Target, HPr-like protein Crh from Oscillospiraceae (the sequence may be one domain of it): MIRVKITDRNGLHARPAGLVTSIAQAYPGEVFLEKGHERCNAKNIFAVMALEAEYGDFVNVIACGKNSEKIEKEIEKAIQGFDEASSGERSF

Starting binder, a 64-residue minibinder: VSEYDFFLPNPRRIIESYKDQVEEFKDFVRRNGLDSKKAKRMIEDVEEFLEELEEALEELEEEQ

In silico complex, binder last:
């Protein structure tokens, strides 16, 4: 499980939700997004959008099965609309 | 089954899955009287996203 901050100004709208869902659907195990007490199946694009995760919110990404950490990281990248952060722009 | 099922979403299958989810959501909205402005916007946003995906995929297939 990883905790992800929403950095997209429009929140988890259709485009990032679709990227999350495509990654989740490729994964054979279960994948959930969780905001507060609300949990959804990340393989359903409308369920993801219905969380109404907004800019600055935190969501938990929970993958169950092999390579869960890798899938959780891929979903983090999709949620944050990345961004070439993989270029190492973070100062710390 | 192995890692190949794991890494290989067929783009057509993904698009079809989203289309099924759109229809299910429309049915849900209709049956429950939830035909709100917000629900309509969500459907439109997803349908527009799907159109972009389909167009991109068709262009790749036409190039052969």
């Amino acid at each position: 499980m990883i905790r992800v901050k929403i950095t997209d100004r429009n929140g988890l709208h259709a485009r990032p939700a679709g990227l999350v869902t495509s990654i989740a659907q490729a994964y054979p195990g279960e994948v959930f997004l969780e905001k507060g007490h609300e949990r959804c199946n990340a393989k359903n694009i409308f369920a993801v959008m219905a969380l109404e995760a907004e800019y600055g919110d935190f969501v938990n990404v929970i993958a169950c099965g092999k390579n869960s950490e890798k899938i959780e990281k891929e979903i983090e990248k999709a949620i944050q609309g990345f961004d070439e952060a993989s270029s190492g722009e973070r100062s710390f | 089954v192995s890692e190949y099922d794991f890494f290989l979403p067929n783009p057509r299958r993904i698009i079809e899955s989203y289309k099924d989810q759109v229809e299910e959501f429309k049915d849900f909205v209709r049956r429950n009287g939830l035909d709100s402005k917000k629900a309509k916007r969500m459907i439109e946003d997803v349908e527009e996203f799907l159109e972009e995906l389909e167009e991109a995929l068709e262009e790749l297939e036409e190039e052969q």

Structures and outcomes here are both computed: each verdict rests on how good the interface is predicted to be, not on a measured affinity.

### P9->I

P9 sits in a loop of the binder and just grazes the target's A26. The change swaps the rigid proline for a greasy, branched isoleucine. Is the design predicted to be a worse binder than the starting one, which is the best design so far?

No, it is expected to bind about as well, and the starting design stays the best so far. I9 settles on nothing in the target. The old contact was slight, so there was probably little to lose.

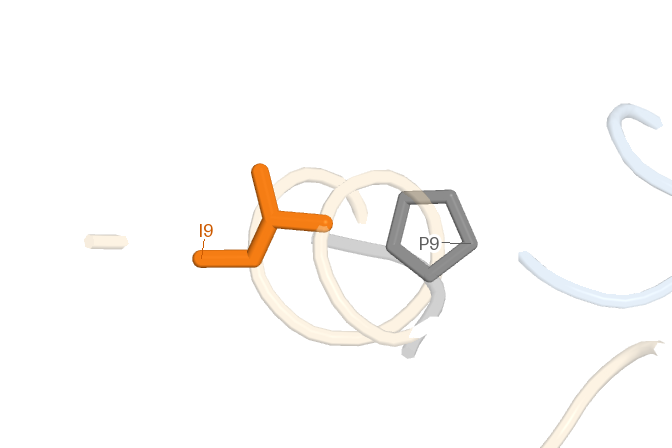
P9->I with the old binder laid over the new pose, the old side chain in gray and the new one in orange; no target residue (these are blue where drawn) is close enough to show. The close-ups each come from a single predicted structure, whose polar contacts are dashed; the text follows the consensus of the predictions, so the two can differ.

### F6->I with M42->Q

F6, in helix 1, only brushes the target's N67. M42, in helix 3, packs against the target's F46 and M49. One change trades an aromatic ring for a smaller greasy chain; the other puts a polar amide where a greasy chain was. What happens to predicted binding if we make both?

It gets weaker, and the best design so far is unchanged. The model gives no trustworthy position for either new side chain. A polar group facing F46 and M49 is a plausible cause, but the two changes come together, so neither can be blamed alone.

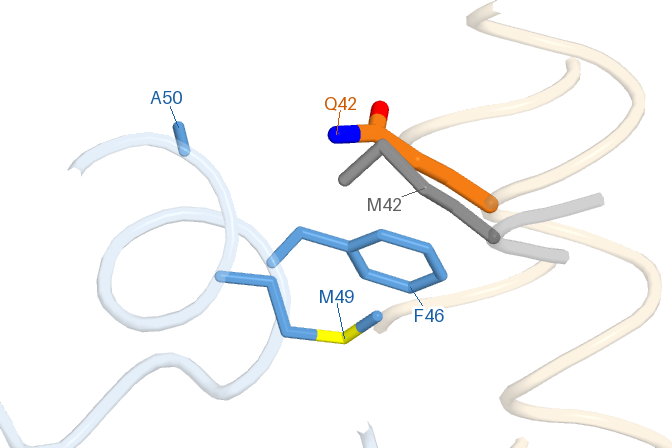
M42->Q, shown beside the target's F46, M49 and A50.

### F6->A

Here F6 changes by itself, cut back from a large ring to a single methyl group. Its only contact is still that faint touch on the target's N67. Would this tighten or loosen the predicted grip on the target?

Neither, likely: the design comes out about level, and the best so far stays as it is. A6 reaches nothing on the target, while Y18 of the binder now also packs on the target's I45. The ring at position 6 seems to matter little to the interface.

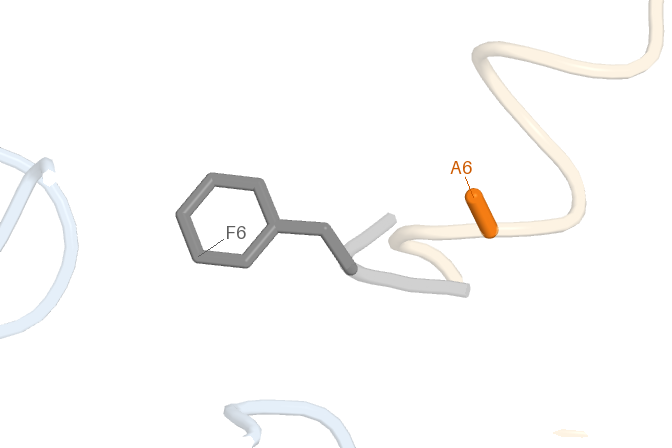
F6->A with the old binder laid over the new pose; no target residue is close enough to be drawn.

### F6->W

Now the same position goes the other way, to the largest aromatic side chain. Is the binder with W6 a worse one, by prediction, than the best design so far?

No, the two are expected to bind about equally, so nothing is carried forward. The modelled pose shifts, yet W6 still finds no lasting contact. Extra size probably doesn't help where there is little target surface within reach.

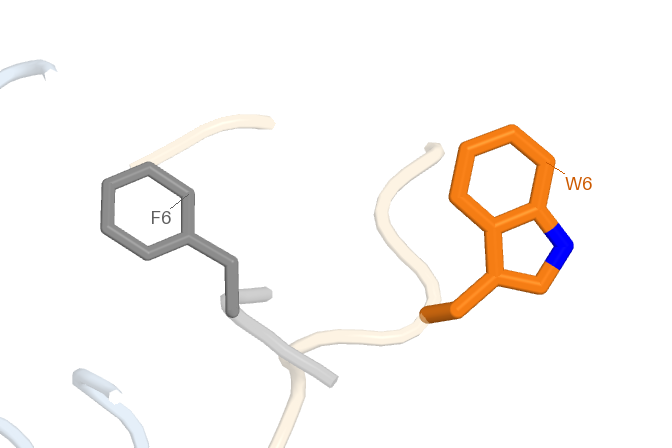
F6->W with the old binder laid over the new pose; no target residue is close enough to be drawn.

### F6->Y

This change keeps the ring at position 6 and adds a hydroxyl, which could in principle pair with a polar neighbor such as the target's N67. What happens to predicted binding?

Nothing much; it is roughly unchanged, and the best design so far stays put. Y6 makes no steady contact with N67 or anything else. Small, large or polar, the side chain here appears to lie outside the working interface.

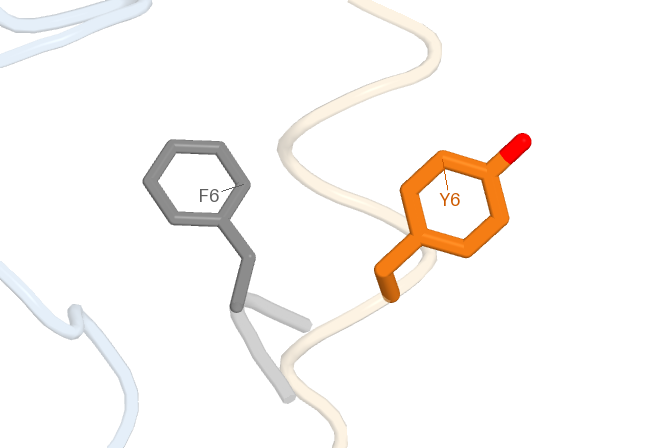
F6->Y with the old binder laid over the new pose; no target residue is close enough to be drawn.

### V22->K

V22, in helix 2, packs on the target's F46. The change replaces a short greasy side chain with a long one that ends in a positive charge. Would it tighten or loosen the predicted grip?

Tighten it. This becomes the best design so far, and K22 is carried forward. K22 still packs on F46, and Y18 of the binder also reaches the target's I45. A likely reason is that lysine's long greasy stem can cover the ring while its charge stays in water.

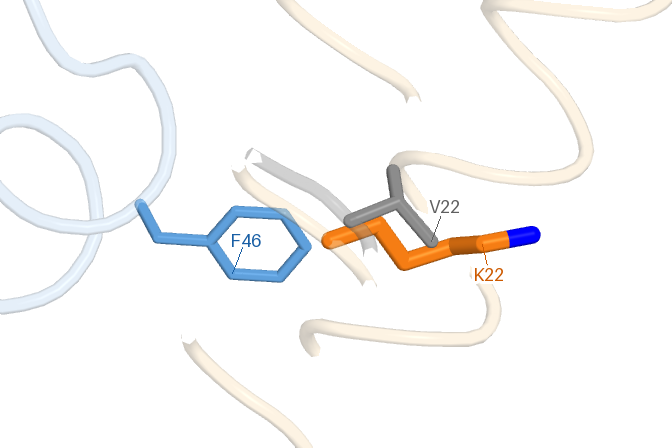
V22->K, shown beside the target's F46.

### F25->Y

F25, also in helix 2, is another residue that packs on the target's F46. The change adds one hydroxyl to its ring. Is the design now a worse binder, by prediction, than the best so far?

No, it is expected to bind about the same, and F25 stays for now. Y25 packs on F46 just as F25 does. The aromatic ring probably does most of the work, and both residues have one.

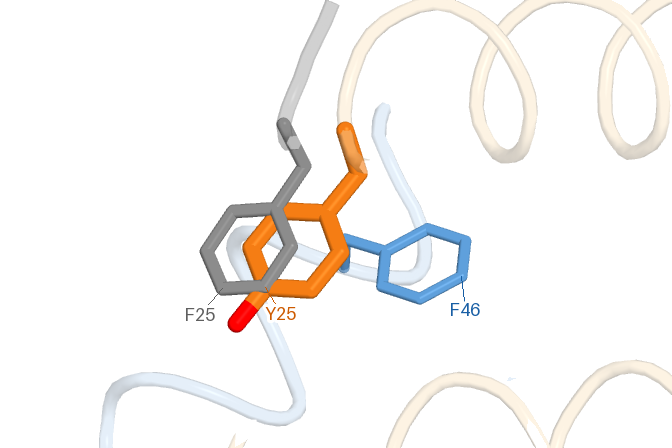
F25->Y, shown beside the target's F46.

### K22->A with D45->P

K22 packs on the target's F46. D45, in helix 3, lightly touches the target's A14 and M49. The changes shorten the first to a methyl group and put a proline in the middle of a helix. What happens to predicted binding?

It becomes far weaker, and the best design so far keeps K22 and D45. Neither new residue has a position the model can vouch for. Proline tends to break helices, so D45->P is a reasonable suspect, but the loss of lysine's reach may also count, and this design can't separate them.

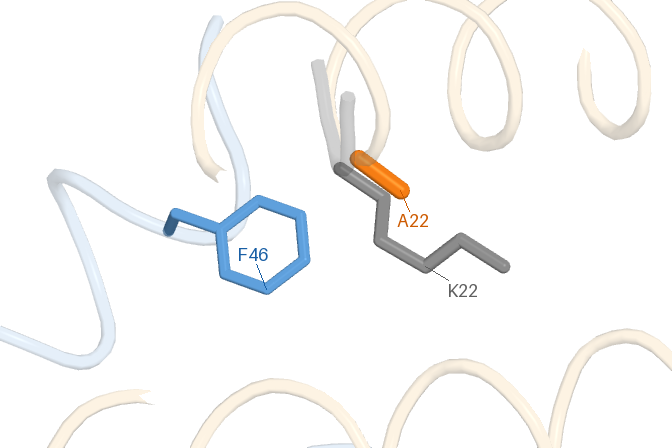
K22->A, shown beside the target's F46.

### V1->L

V1 is in the loose start of the chain and touches nothing on the target. The change makes it slightly longer and equally greasy. Would that tighten or loosen the predicted grip?

Neither, in all likelihood; the best design so far is kept. L1 makes no steady contact either, which fits the flat result.

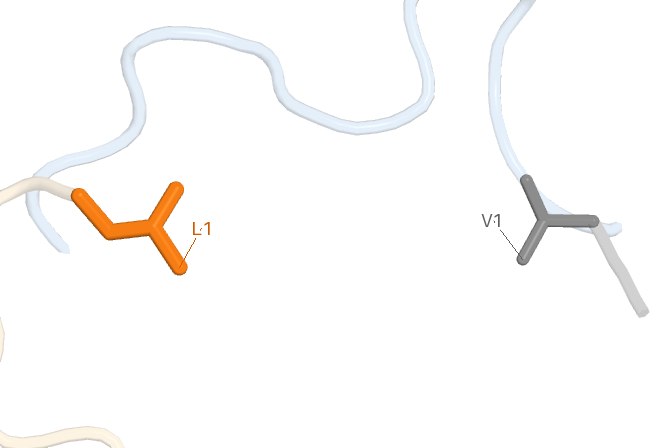
V1->L with the old binder laid over the new pose; no target residue is close enough to be drawn.

### M42->F with E52->N

In the best design so far, M42 packs on the target's F46, M49 and A50. The binder's E52, further along helix 3, forms a salt bridge with the target's R15. The changes give position 42 a stiff ring and take the charge off position 52. Is the result predicted to be a worse binder?

Yes, far worse, so both original residues stay. The model can't place either new side chain reliably. Asparagine has no charge to offer R15, and a ring may fit less well than flexible methionine, but the shares of blame are unknown.

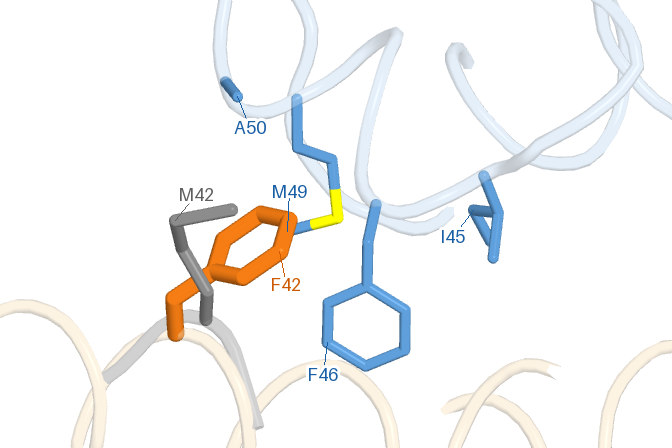
M42->F, laid onto the earlier design's pose beside the target's I45, F46, M49 and A50.

### F25->M with M42->R

Both old residues pack on the target's F46, and M42 also covers M49 and A50. One change swaps a ring for a flexible greasy chain; the other swaps a greasy chain for a long, positively charged one. What happens to predicted binding?

It drops sharply, and the best design so far stands. The contacts don't explain this well: M25 and R42 both still pack on F46, and R42 even gains a salt bridge with the target's own E52. Placing a charge among greasy neighbors may carry a cost, though M25 could share in it.

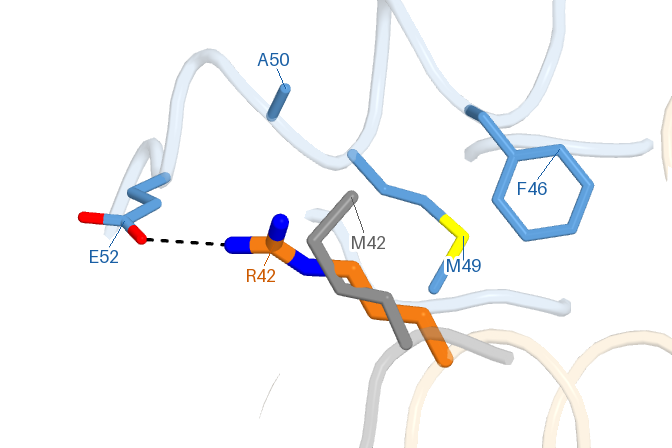
M42->R, shown beside the target's F46, M49, A50 and E52.

### D5->S with Y18->S

D5, in helix 1, touches nothing on the target. Y18, in helix 2, hydrogen-bonds to the backbone of the target's G18 and S22 and packs on T21 and I45. Both become small, polar serine. Would that tighten or loosen the predicted grip?

Neither, it seems, and the best design so far doesn't change. S18 merely skims F46, but the pose shifts: the binder's L8 packs on the target's L19, R13 on Q25 and I14 on G18, while M42 loses F46. The new contacts may make up for the lost ones.

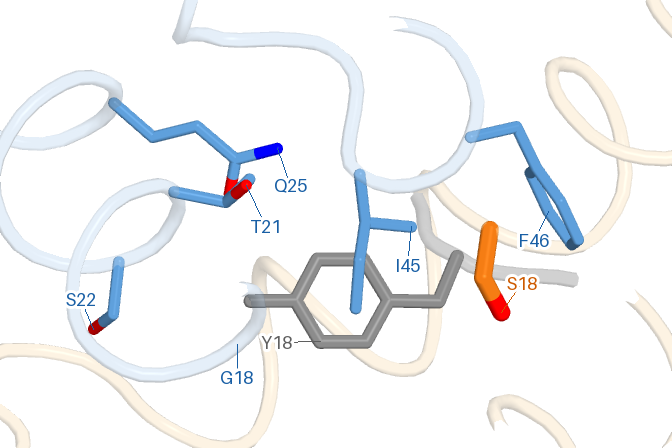
Y18->S, shown beside the target's G18, T21, S22, Q25, I45 and F46.

### Y18->F

Position 18 again, this time keeping the ring and losing only the hydroxyl. With it go the hydrogen bonds to the backbone of the target's G18 and S22. Is this a worse binder, by prediction, than the best design so far?

No, it is expected to bind better, and F18 is carried forward in the new best design. The pose shifts, and F18 packs on the target's G18, T21 and I45. A fully greasy ring probably suits this patch well enough to outweigh the lost hydrogen bonds.

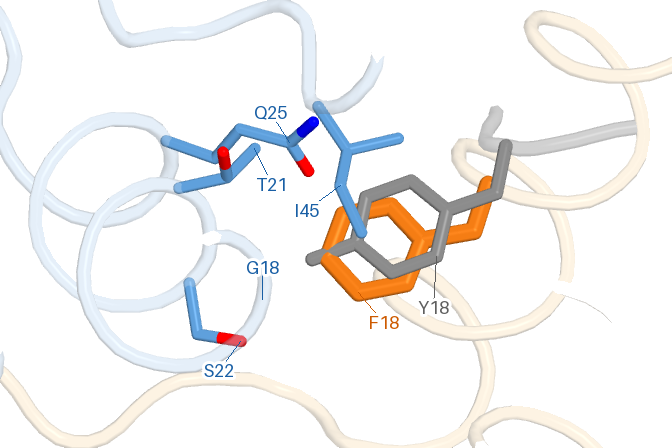
Y18->F, shown beside the target's G18, T21, S22, Q25 and I45.

### E23->A

E23 lies in helix 2 but makes no steady contact with the target. The change removes its negative charge and most of its length. What happens to predicted binding?

Very little; it is about the same, and E23 stays in the best design so far. A23 touches nothing either, so the interface itself is hardly altered.

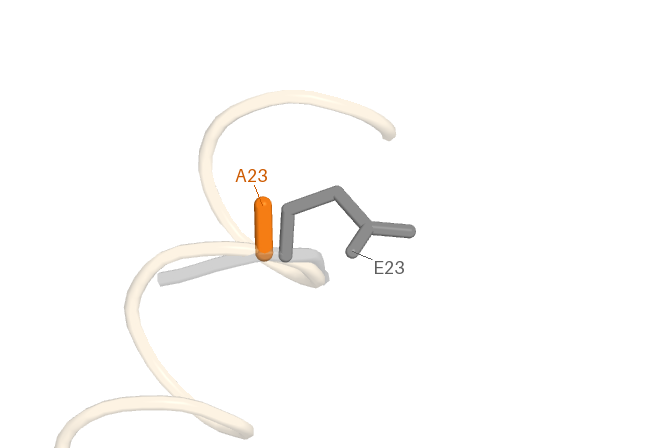
E23->A; no target residue is close enough to be drawn.

### Y4->L with F49->L

Y4, in helix 1, packs on the target's E74. F49, in helix 3, packs on the target's R15, G18 and I45. Both aromatic rings become smaller, flexible leucines. Would this tighten or loosen the predicted grip?

Tighten it, and both leucines join the new best design. The contacts don't make the reason obvious. L4 moves to the target's K70, L49 touches its neighbors only lightly, and V46 lets go of I45, while K38 gains packing on the target's E52. Which leucine helps, or whether both do, stays open.

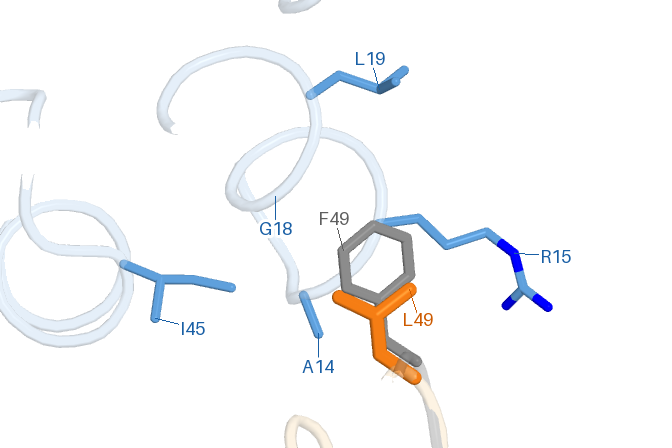
F49->L, shown beside the target's A14, R15, G18, L19 and I45.

### F7->Y with Q21->W

F7, in helix 1, packs on the target's Y27. Q21, in helix 2, hydrogen-bonds to the backbone of the target's K43 and I45 and packs on N44. The changes add a hydroxyl at 7 and a large double ring at 21. Is the design predicted to bind worse than the best so far?

Yes, far worse, so F7 and Q21 remain. Y7 finds new partners in P28, N67 and I71, including a hydrogen bond to N67, but W21 keeps only the K43 hydrogen bond and the N44 packing. Tryptophan's bulk may be a poor fit for a spot that glutamine serves, though Y7 could also contribute.

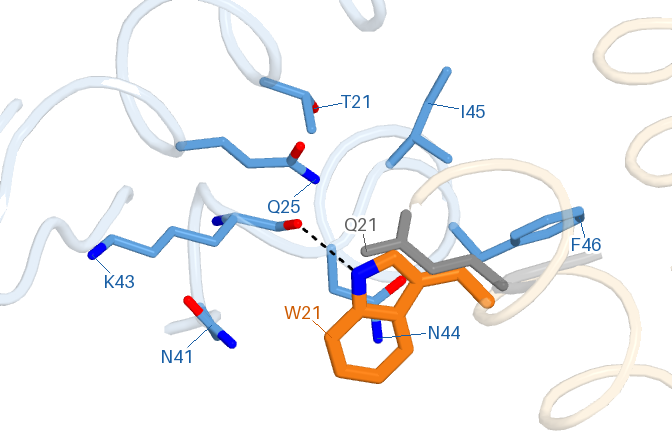
Q21->W, shown beside the target's T21, Q25, N41, K43, N44, I45 and F46.

### V1->S with F25->Y

V1 still touches nothing, and F25 still packs on the target's F46. The first becomes small and polar; the second gains a hydroxyl, a change that was neutral by itself in an earlier design. What happens to predicted binding now?

It improves, and S1 and Y25 both enter the new best design. S1 makes no contact, and Y25 packs on F46 as before, so the contacts don't account for the gain. The surrounding design has changed since F25->Y was tried alone, and the two changes can't be told apart here.

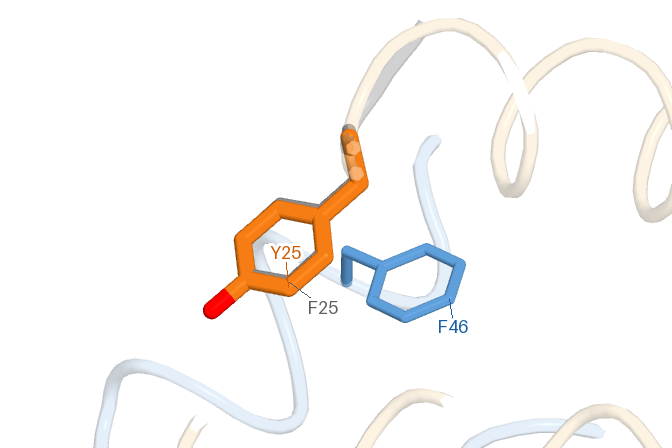
F25->Y, shown beside the target's F46.

### A39->S

A39, in helix 3, has no steady contact with the target. The change adds a single hydroxyl. Would it tighten or loosen the predicted grip?

Neither, likely, so A39 stays. S39 also makes no steady contact, and so small a change away from the target gives little reason to expect more.

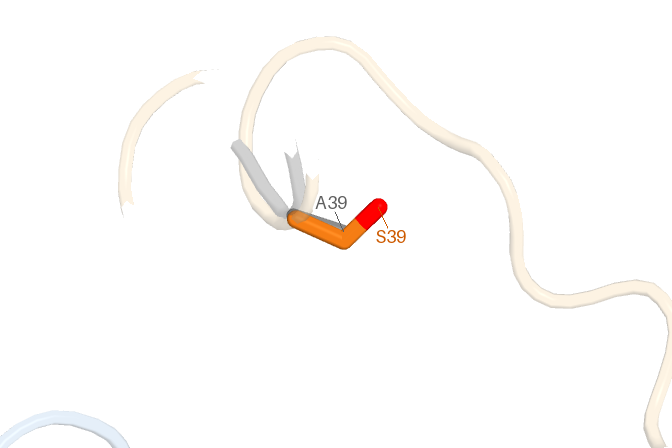
A39->S; no target residue is close enough to be drawn.

### The design that comes out on top

The overall best is the design with S1 and Y25, which also carries K22, F18, L4 and L49. It is predicted to bind far better than the starting design.

Final binder: SSELDFFLPNPRRIIESFKDQKEEYKDFVRRNGLDSKKAKRMIEDVEELLEELEEALEELEEEQ

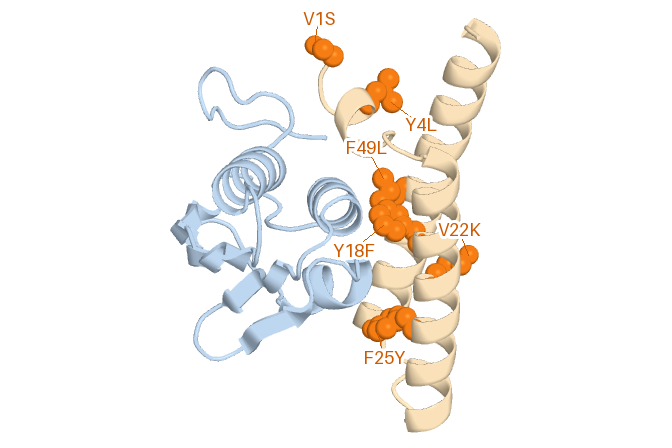
The whole final complex, with the target in pale blue, the binder in pale orange and the side chains that differ from the start as orange spheres.

### What this target wants from a binder

The predictions favor a binder that covers the target's F46 from several sides. Position 22 does well with a long lysine, position 25 with an aromatic ring, and V46 adds greasy contact. M42 belongs to the same cluster: glutamine, phenylalanine and arginine there all appear in designs that fall, though always alongside a second change, so keeping methionine is the cautious choice.

Position 18 favors a greasy ring against the target's G18, T21 and I45. Position 21 favors glutamine, which hydrogen-bonds to the backbone of K43 and I45; the one design with tryptophan there does badly, again with a partner change.

Around this core, charges pair up: the binder's K38 with the target's E52, and the binder's E3 and E52 with the target's R15. S17 hydrogen-bonds to Q25, and I14 packs on S22 and Q25. Of these five binder positions, only E52 is ever changed, and never alone, so their value is inferred from contacts.

Positions 6, 9, 23 and 39 tolerate the changes tried and offer little to gain. What to avoid, with the doubt that paired changes leave, is a polar or charged replacement for M42, bulk at 21, loss of the charge at 52, and a proline within helix 3.